Interviewer: The target is a bacterial acyl carrier protein, with this sequence: MSHQSESEEHALTDKETIVKELKKVLVEDLFVSIPEGEIKLEDSIASDLGVDSVGLIELVTILEEKYGIEISSDEAASENLRTLDRLSSLVLAKIAARGDEPVVSESRG

The starting binder is a nanobody, numbered sequentially along its chain: QVQLVESGGGLVQAEGSLRLSCLVSGDVPNLRLMGWYRQAPGKQREFVARIFGDVLTRYADSVRGRFTISKDNSKKTLYLQMGSLQPEDTAVYYCRLEYRGSYWGQGTQVTVSS

The two are predicted to dock like this:
């Protein structure tokens, strides 16, 4: 049964959705010990969440493959990876810059 | 279309070894992010091992030192060498590729008898 998936698919690319997915990646793929529901936007990915330099490389790679985006070394500068808030904003901007790429859903054939 | 097919599972005695393979077919330009997961009956699927690019690997604590993940890009094949197998390693093992979304194989059963 259809549930208006087309409209909901477009909403899935907003920042709130990216933040939710980023928290899952941190817990499920990077094994951060803080529960998903307790992770805050302003938490430092390195110092508050305990993600080391190798883990940051893993995080960037996961996001690039998940969203079909490319994050340059300049864009991955430490300020962009400091917090979930900044990282999610970068991911959103990269998705928007690729406008014609269907990274979430294929509602048009 | 992209498909992943696992093979190499089977029945093995405790302390034995197995090597799993996962063949990637379809039009995939790179295999930058691949891994193995497993699911025992009545449990959630859990991470086993992951390889990033060609060299960076990560393992679940429960398998570190016993399992080795590797990849052959020319054959588009991911491997899991499993040693010192124990009954708690019994599960269906799944291969995963992350490429513009997640692709999963159908799984291969590993059964370790005591």
């Amino acid at each position: 049964m259809s549930h208006q998936s087309e409209s909901e698919e477009h909403a899935l690319t907003d920042k709130e959705t990216i933040v939710k997915e980023l928290k899952k990646v941190l817990v499920e793929d990077l094994f951060v010990s803080i529960p998903e529901g307790e992770i805050k936007l302003e938490d430092s990915i390195a110092s508050d969440l305990g993600v080391d330099s190798v883990g940051l490389i893993e995080l960037v790679t996961i996001l690039e493959e998940k969203y079909g985006i490319e994050i340059s070394s300049d864009e991955a500068a430490s300020e962009n990876l400091r917090t979930l808030d900044r990282l999610s904003s970068l991911v959103l901007a990269k998705i928007a810059a690729r406008g014609d790429e269907p990274v979430v859903s294929e509602s048009r054939g | 279309q992209v498909q992943l097919v696992e093979s190499g599972g089977g029945l093995v005695q405790a302390e034995g070894s197995l090597r799993l393979s996962c063949l990637v077919s379809g039009d995939v330009p790179n295999l930058r992010l691949m891994g193995w997961y497993r699911q025992a009956p009545g449990k959630q699927r859990e991470f086993v091992a992951r390889i990033f690019g060609d060299v960076l690997t990560r393992y679940a604590d429960s398998v570190r030192g016993r399992f080795t993940i590797s990849k052959d890009n020319s054959k588009k094949t991911l491997y899991l060498q499993m040693g010192s197998l124990q009954p708690e390693d019994t599960a269906v093992y799944y291969c995963r590729l992350e490429y513009r979304g997640s692709y999963w194989g159908q799984g291969t059963q590993v059964t370790v008898s005591s």

Where do they meet?

Designer: On a mostly helical, acidic patch of the target, where D29, E58, E64 and E65 lie among the nonpolar F31, V54, I57 and I62. The nanobody reaches it with all three CDR loops and framework residue F47. Every effect on binding here is a computed judgment of a predicted structure, with nothing measured.

Interviewer: What does R58Y do in the binder's CDR2?

Designer: It underperforms in silico. R58 lies against target F31 and forms a salt bridge with target E58. Tyrosine cannot supply that charge, which may be why the variant has no reliable pose.

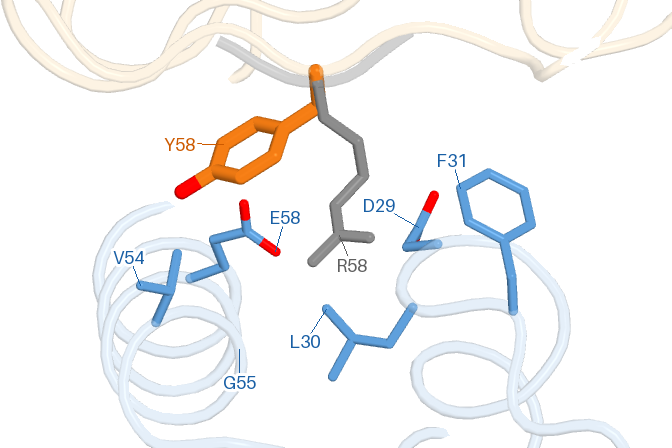
R58Y overlaid on the starting pose near target F31 and E58, with the old side chain gray, the new one orange and target residues blue. Dashes in these pictures mark polar contacts in a single prediction; the text counts only contacts that most of the models share.

Interviewer: And L33A, in CDR1?

Designer: The calculation favors it, so it becomes the current lead. Leucine touches target I62 and E65, while alanine reaches only E65. Binder R50 trades its salt bridge with target D29 for one with E58, and binder E98 gains one with target K66. The smaller side chain may let its neighbors settle differently.

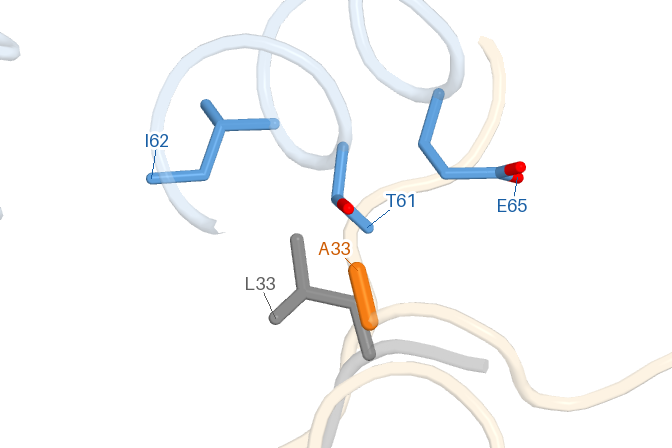
L33A beside target T61, I62 and E65.

Interviewer: What about Y99R, in CDR3?

Designer: It ranks about level with the current lead and is not kept. Tyrosine only grazes target E65, and arginine does the same, forming no salt bridge despite its charge. Binder E98 also stops resting against E65.

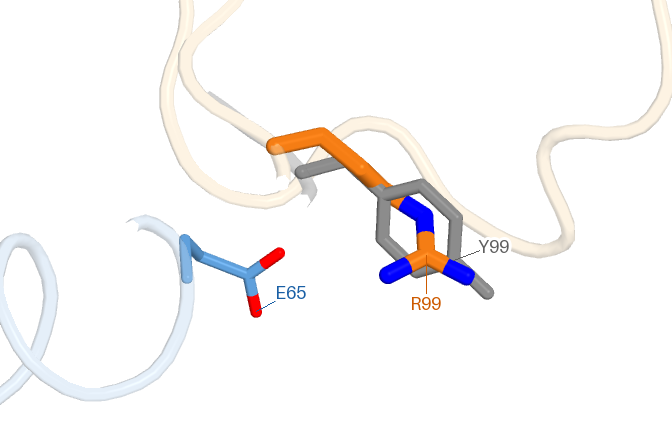
Y99R with target E65.

Interviewer: How does R58K/E98R/S102V fare?

Designer: It ranks far lower, with no dependable pose. Lysine keeps the charge at binder position 58 but shortens its reach. E98R puts a positive charge where glutamate pairs with target K66, which S102 only brushes. Either charged substitution could hurt, but their effects cannot be separated.

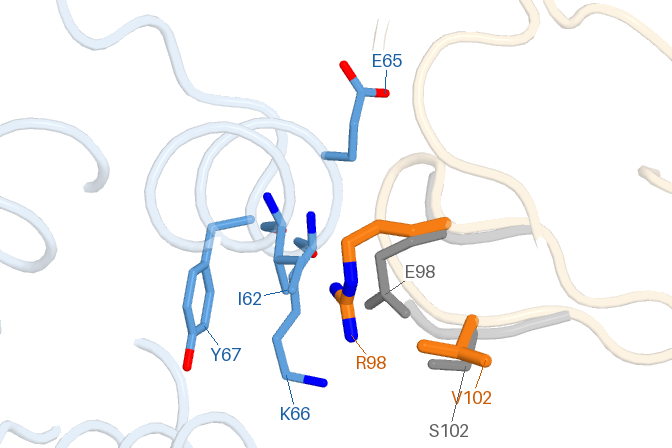
E98R and S102V overlaid on the earlier pose, near target I62, E65 and K66.

Interviewer: What happens with F52L, in CDR2?

Designer: This variant is predicted to bind more tightly and becomes the current lead. Leucine meets the same target residues as phenylalanine: E58, T61 and I62. The contacts don't explain the gain, though a smaller aliphatic group may fit this helix face more easily.

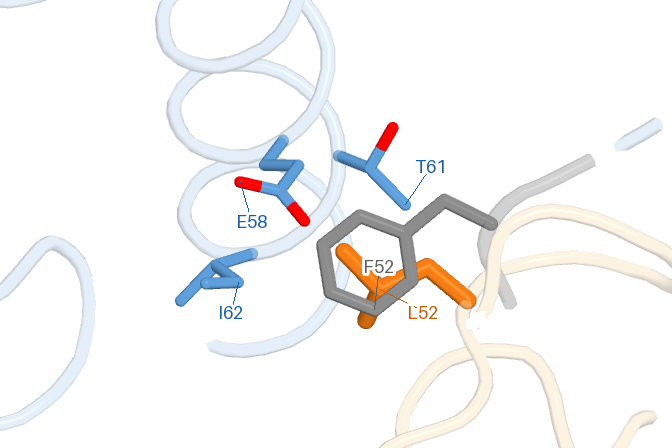
F52L with target E58, T61 and I62.

Interviewer: And R58Y/R96M/E98Y on that background?

Designer: The calculation strongly disfavors it and finds no trustworthy pose. Binder R58 and R96 form salt bridges with target E58 and D29, and E98 leans on target E65. All become uncharged. Losing the arginines is a plausible cause, though no single mutation can be blamed.

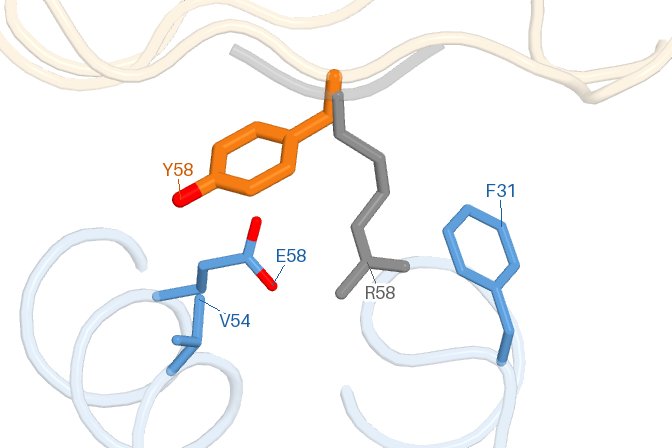
R58Y overlaid on the earlier pose, near target F31, V54 and E58.

Interviewer: What does L56V do in CDR2?

Designer: It ranks lower. Valine still contacts target E58, as leucine does, but the pose moves. Perhaps the shorter side chain keeps that contact only by changing how the binder sits.

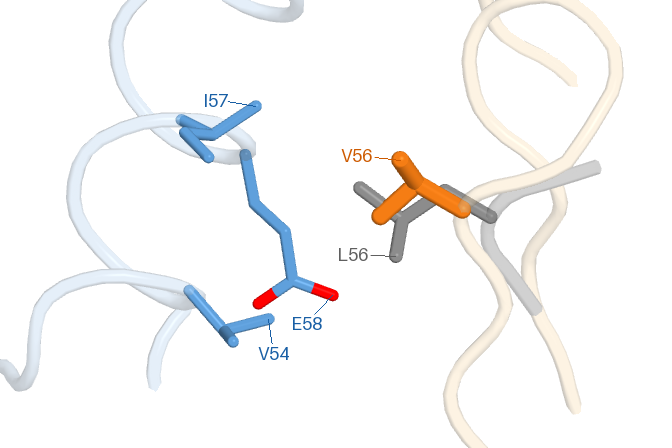
L56V with target V54, I57 and E58.

Interviewer: How about R32Y/R100G/S102V?

Designer: It underperforms badly in silico, and its placement is uncertain. In the current lead, binder R32 forms salt bridges with target E64 and E65. R100 makes a backbone hydrogen bond with E65 and touches target G68, while S102 is peripheral. Lost charge pairing and a floppier CDR3 could both contribute.

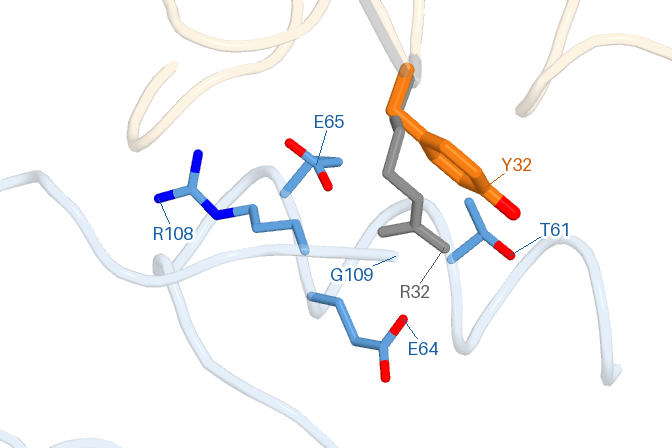
R32Y overlaid on the earlier pose, near target T61, E64 and E65.

Interviewer: And G101A, in CDR3?

Designer: Binding is predicted to be weaker. Glycine makes a backbone hydrogen bond with target K66, whereas alanine holds no steady contact. Binder R100 gains a salt bridge with target D100, apparently too little to compensate. The loop may need glycine's conformational freedom here.

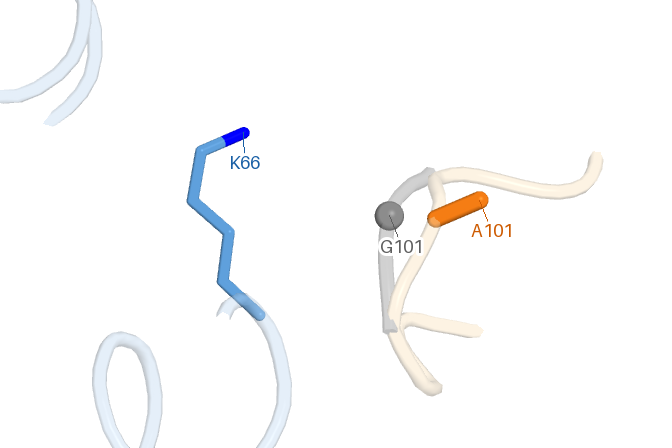
G101A with target K66.

Interviewer: What about E98W, also in CDR3?

Designer: It outperforms the current lead in silico and replaces it. Glutamate sits against target E65, while tryptophan settles on I62 as the pose shifts. The likely benefit is that an acid leaves an acidic surface and a broad ring covers a nonpolar residue.

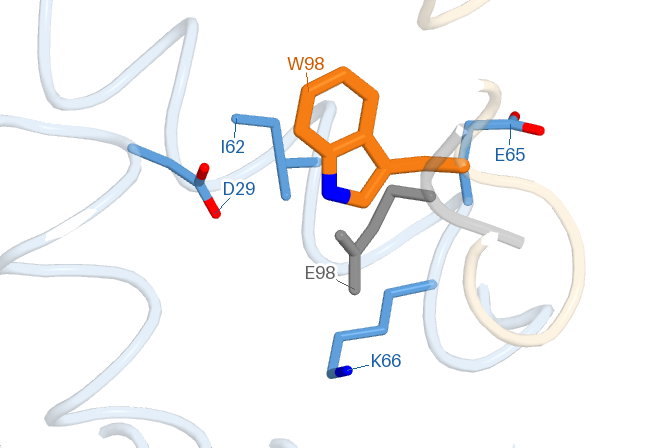
E98W among target D29, I62, E65 and K66.

Interviewer: What does R32Y do by itself?

Designer: It ranks much lower. Tyrosine touches target T61 and E65, but arginine's salt bridges with E64 and E65 are gone. The pose changes, adding a hydrogen bond from binder Y37 to target D29 and packing between binder R58 and target E58. These evidently don't replace the charge pairing.

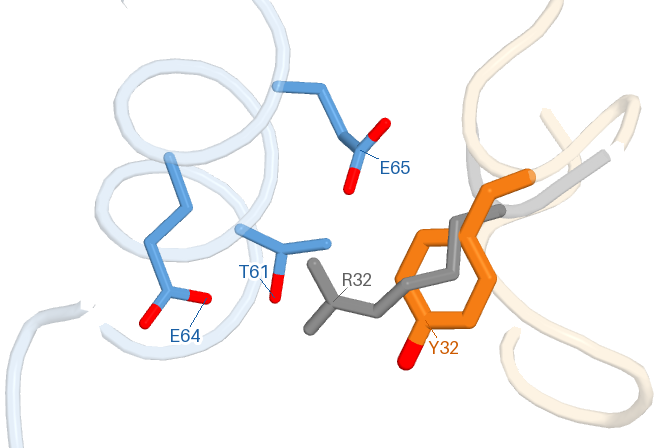
R32Y with target T61, E64 and E65.

Interviewer: And L56Y?

Designer: It is heavily disfavored by the calculation, with no convincing pose. Leucine rests on target E58, and a large ring may not fit there. Together with the valine result, this suggests that the position is particular about size and shape.

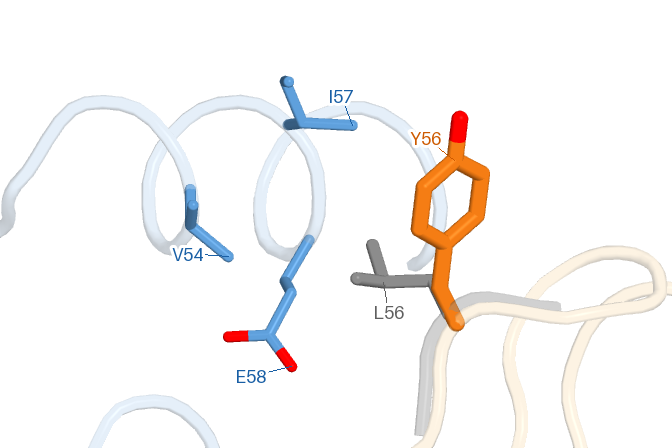
L56Y overlaid on the earlier pose, near target V54, I57 and E58.

Interviewer: How does R100Y fare?

Designer: It is predicted to bind far more weakly, and no reliable pose emerges. Binder R100 makes its backbone hydrogen bond with target E65 and touches target G68 and R98, despite the latter's like charge. Tyrosine would relieve that repulsion, so the contacts offer no clear explanation. CDR3 may miss the positive charge in this background.

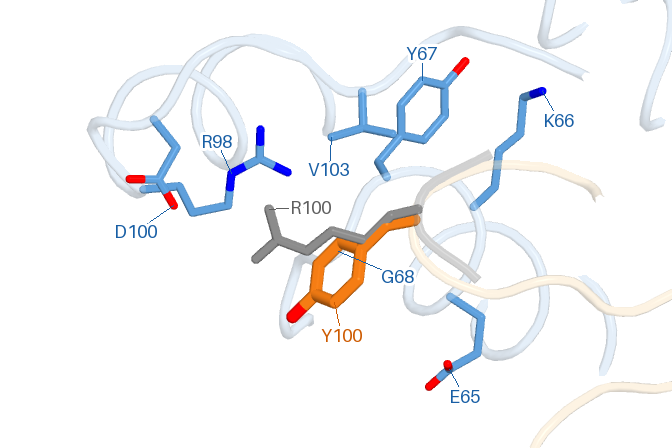
R100Y overlaid on the earlier pose, near target E65, G68 and R98.

Interviewer: What about Y99L?

Designer: That ranks far lower, without a credible pose. Binder Y99 has only a glancing contact with target E65, which doesn't account for so large a drop. An effect on the loop's shape is possible.

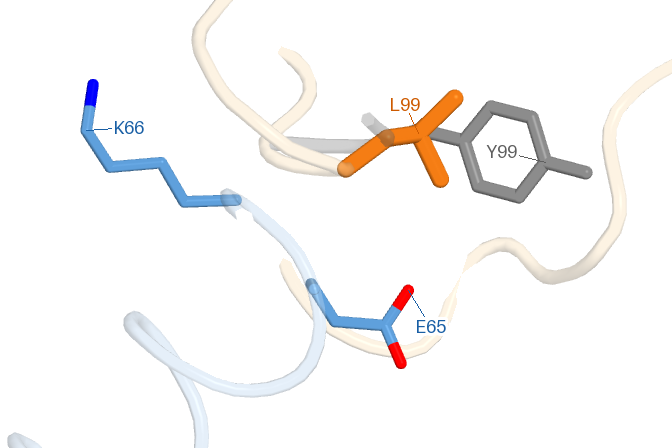
Y99L overlaid on the earlier pose, near target E65 and K66.

Interviewer: And L56I/R96N/Y103S?

Designer: The variant underperforms by a wide margin in silico and cannot be placed with confidence. Asparagine cannot make binder R96's salt bridges with target D29 and E106. Isoleucine reshapes the side chain lying on target E58, and Y103 only skims target S107. The lost charge is a reasonable suspect, but it isn't isolated.

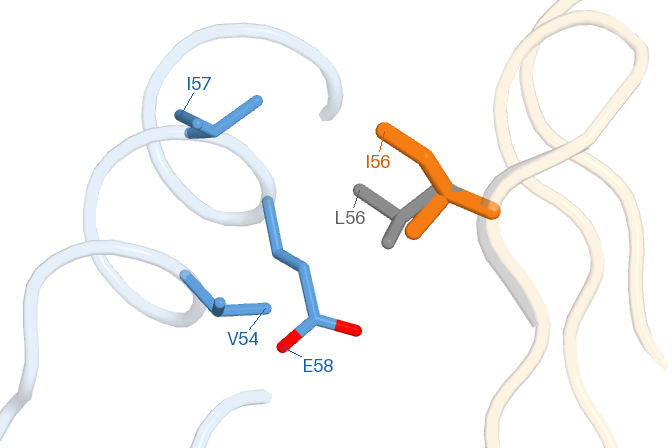
L56I overlaid on the earlier pose, near target V54, I57 and E58.

Interviewer: What happens with R32E/R58P/R100M?

Designer: The calculation disfavors it sharply and gives no dependable pose. R32E points an acid toward target E64 and E65. R58P removes the partner of target E58 and may distort the binder's strand, while R100M takes away the charge near target G68 and R98. Stripping this much positive charge probably suits an acidic site poorly.

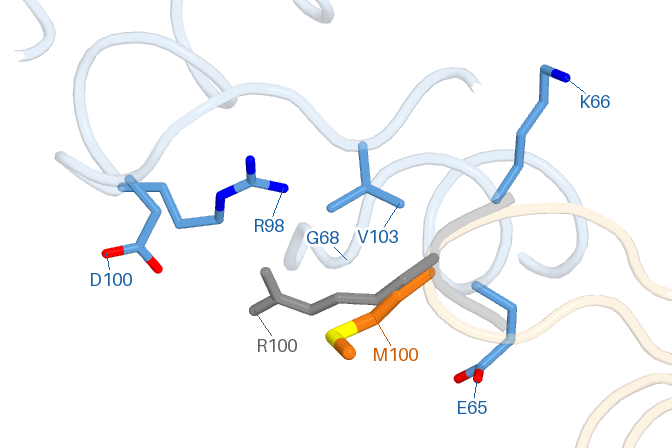
R100M overlaid on the earlier pose, near target E65, G68 and R98.

Interviewer: How about L52I/Y99R/R100Y?

Designer: It ranks higher and becomes the current lead. Binder R99 now forms a salt bridge with target E65. Y100 keeps the backbone hydrogen bond to E65 without placing a like charge beside target R98. I52 holds target E58 and T61 but leaves I62. As the pose shifts, binder L56 moves from target E58 onto V54 and I57, and R32 gains T61, while A33 loses E65 and R50 loses I62.

On earlier leads, Y99R alone is neutral and R100Y alone is strongly disfavored. Moving the charge along the loop may be what helps, but L52I comes with it, so the credit belongs to the combination.

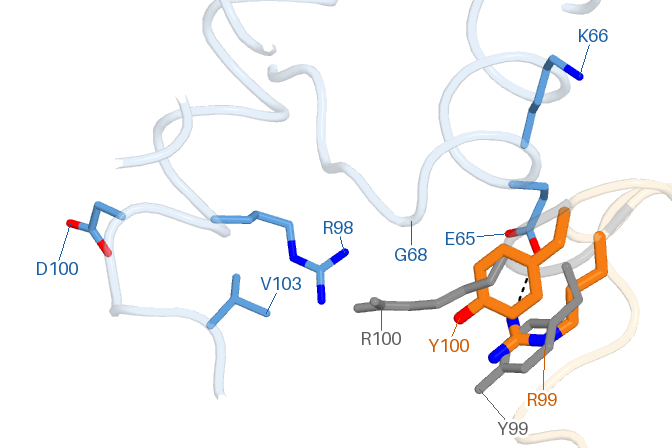
R100Y and Y99R near target E65, G68 and R98.

Interviewer: And R32Y/A33L/Y100R?

Designer: Predicted binding is much weaker. Y32 touches target T61 and E65 but forfeits the salt bridges with E64 and E65. L33 fills space against target T61, I62 and E65, where alanine has no steady contact. R100 keeps the backbone bond but again sits near the like-charged target R98. Binder W98 also loses its hydrogen bond to target D29 and its packing on D29 and I62. Leucine may crowd it out, though R32Y alone is already costly on an earlier lead.

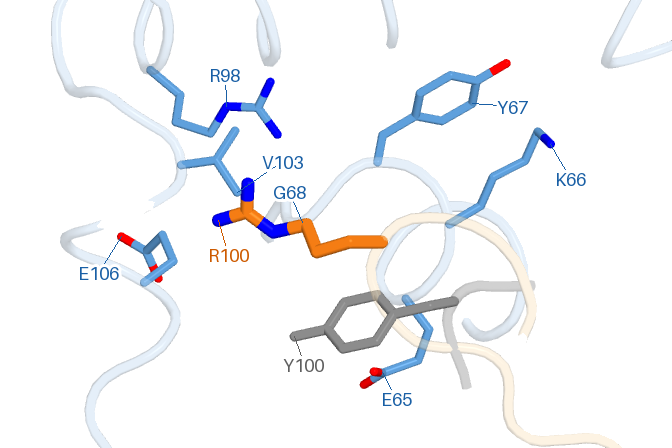
Y100R near target E65, G68 and R98.

Interviewer: Which design comes out best overall?

Designer: The one carrying L33A/F52I/E98W/Y99R/R100Y relative to the start. It ranks far higher than the starting nanobody, and its predicted interface is confident. Its sequence is: QVQLVESGGGLVQAEGSLRLSCLVSGDVPNLRAMGWYRQAPGKQREFVARIIGDVLTRYADSVRGRFTISKDNSKKTLYLQMGSLQPEDTAVYYCRLWRYGSYWGQGTQVTVSS

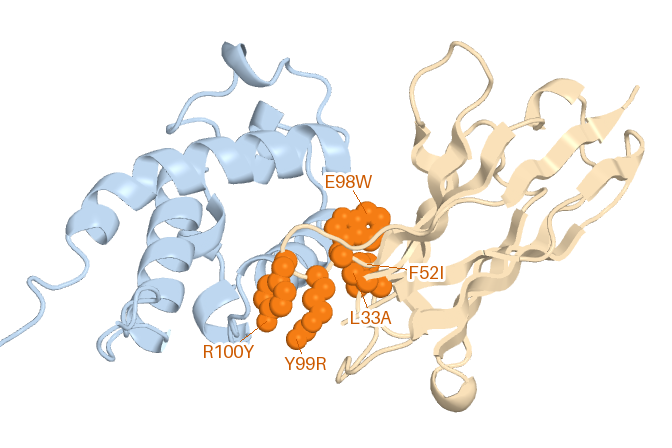
The final complex, with the target pale blue, the binder pale orange and side chains that differ from the start as orange spheres.

Interviewer: So what does this target want from a binder?

Designer: The predictions favor arginines facing its acids. Binder R32 pairs with target E64 and E65, R50 and R58 with E58, R96 with D29, and R99 with E65. Single mutations support this most directly at positions 32 and 58.

They also favor nonpolar side chains of suitable size. Binder F47 and the long side chain of R58 cover target F31, an aliphatic residue at 52 lies on E58 and T61, and L56 meets V54 and I57. Tryptophan at 98 covers target I62 and hydrogen bonds to D29, with a small alanine preferred at 33. In CDR3, they favor keeping G101 and the backbone bond from position 100 to target E65.

They disfavor removing the arginines at 32 or 58, placing acids against the acidic helix, shrinking or enlarging L56, and putting leucine at 99. Tyrosine at 100 is favored only alongside R99 and I52, so those residues are best treated as a set.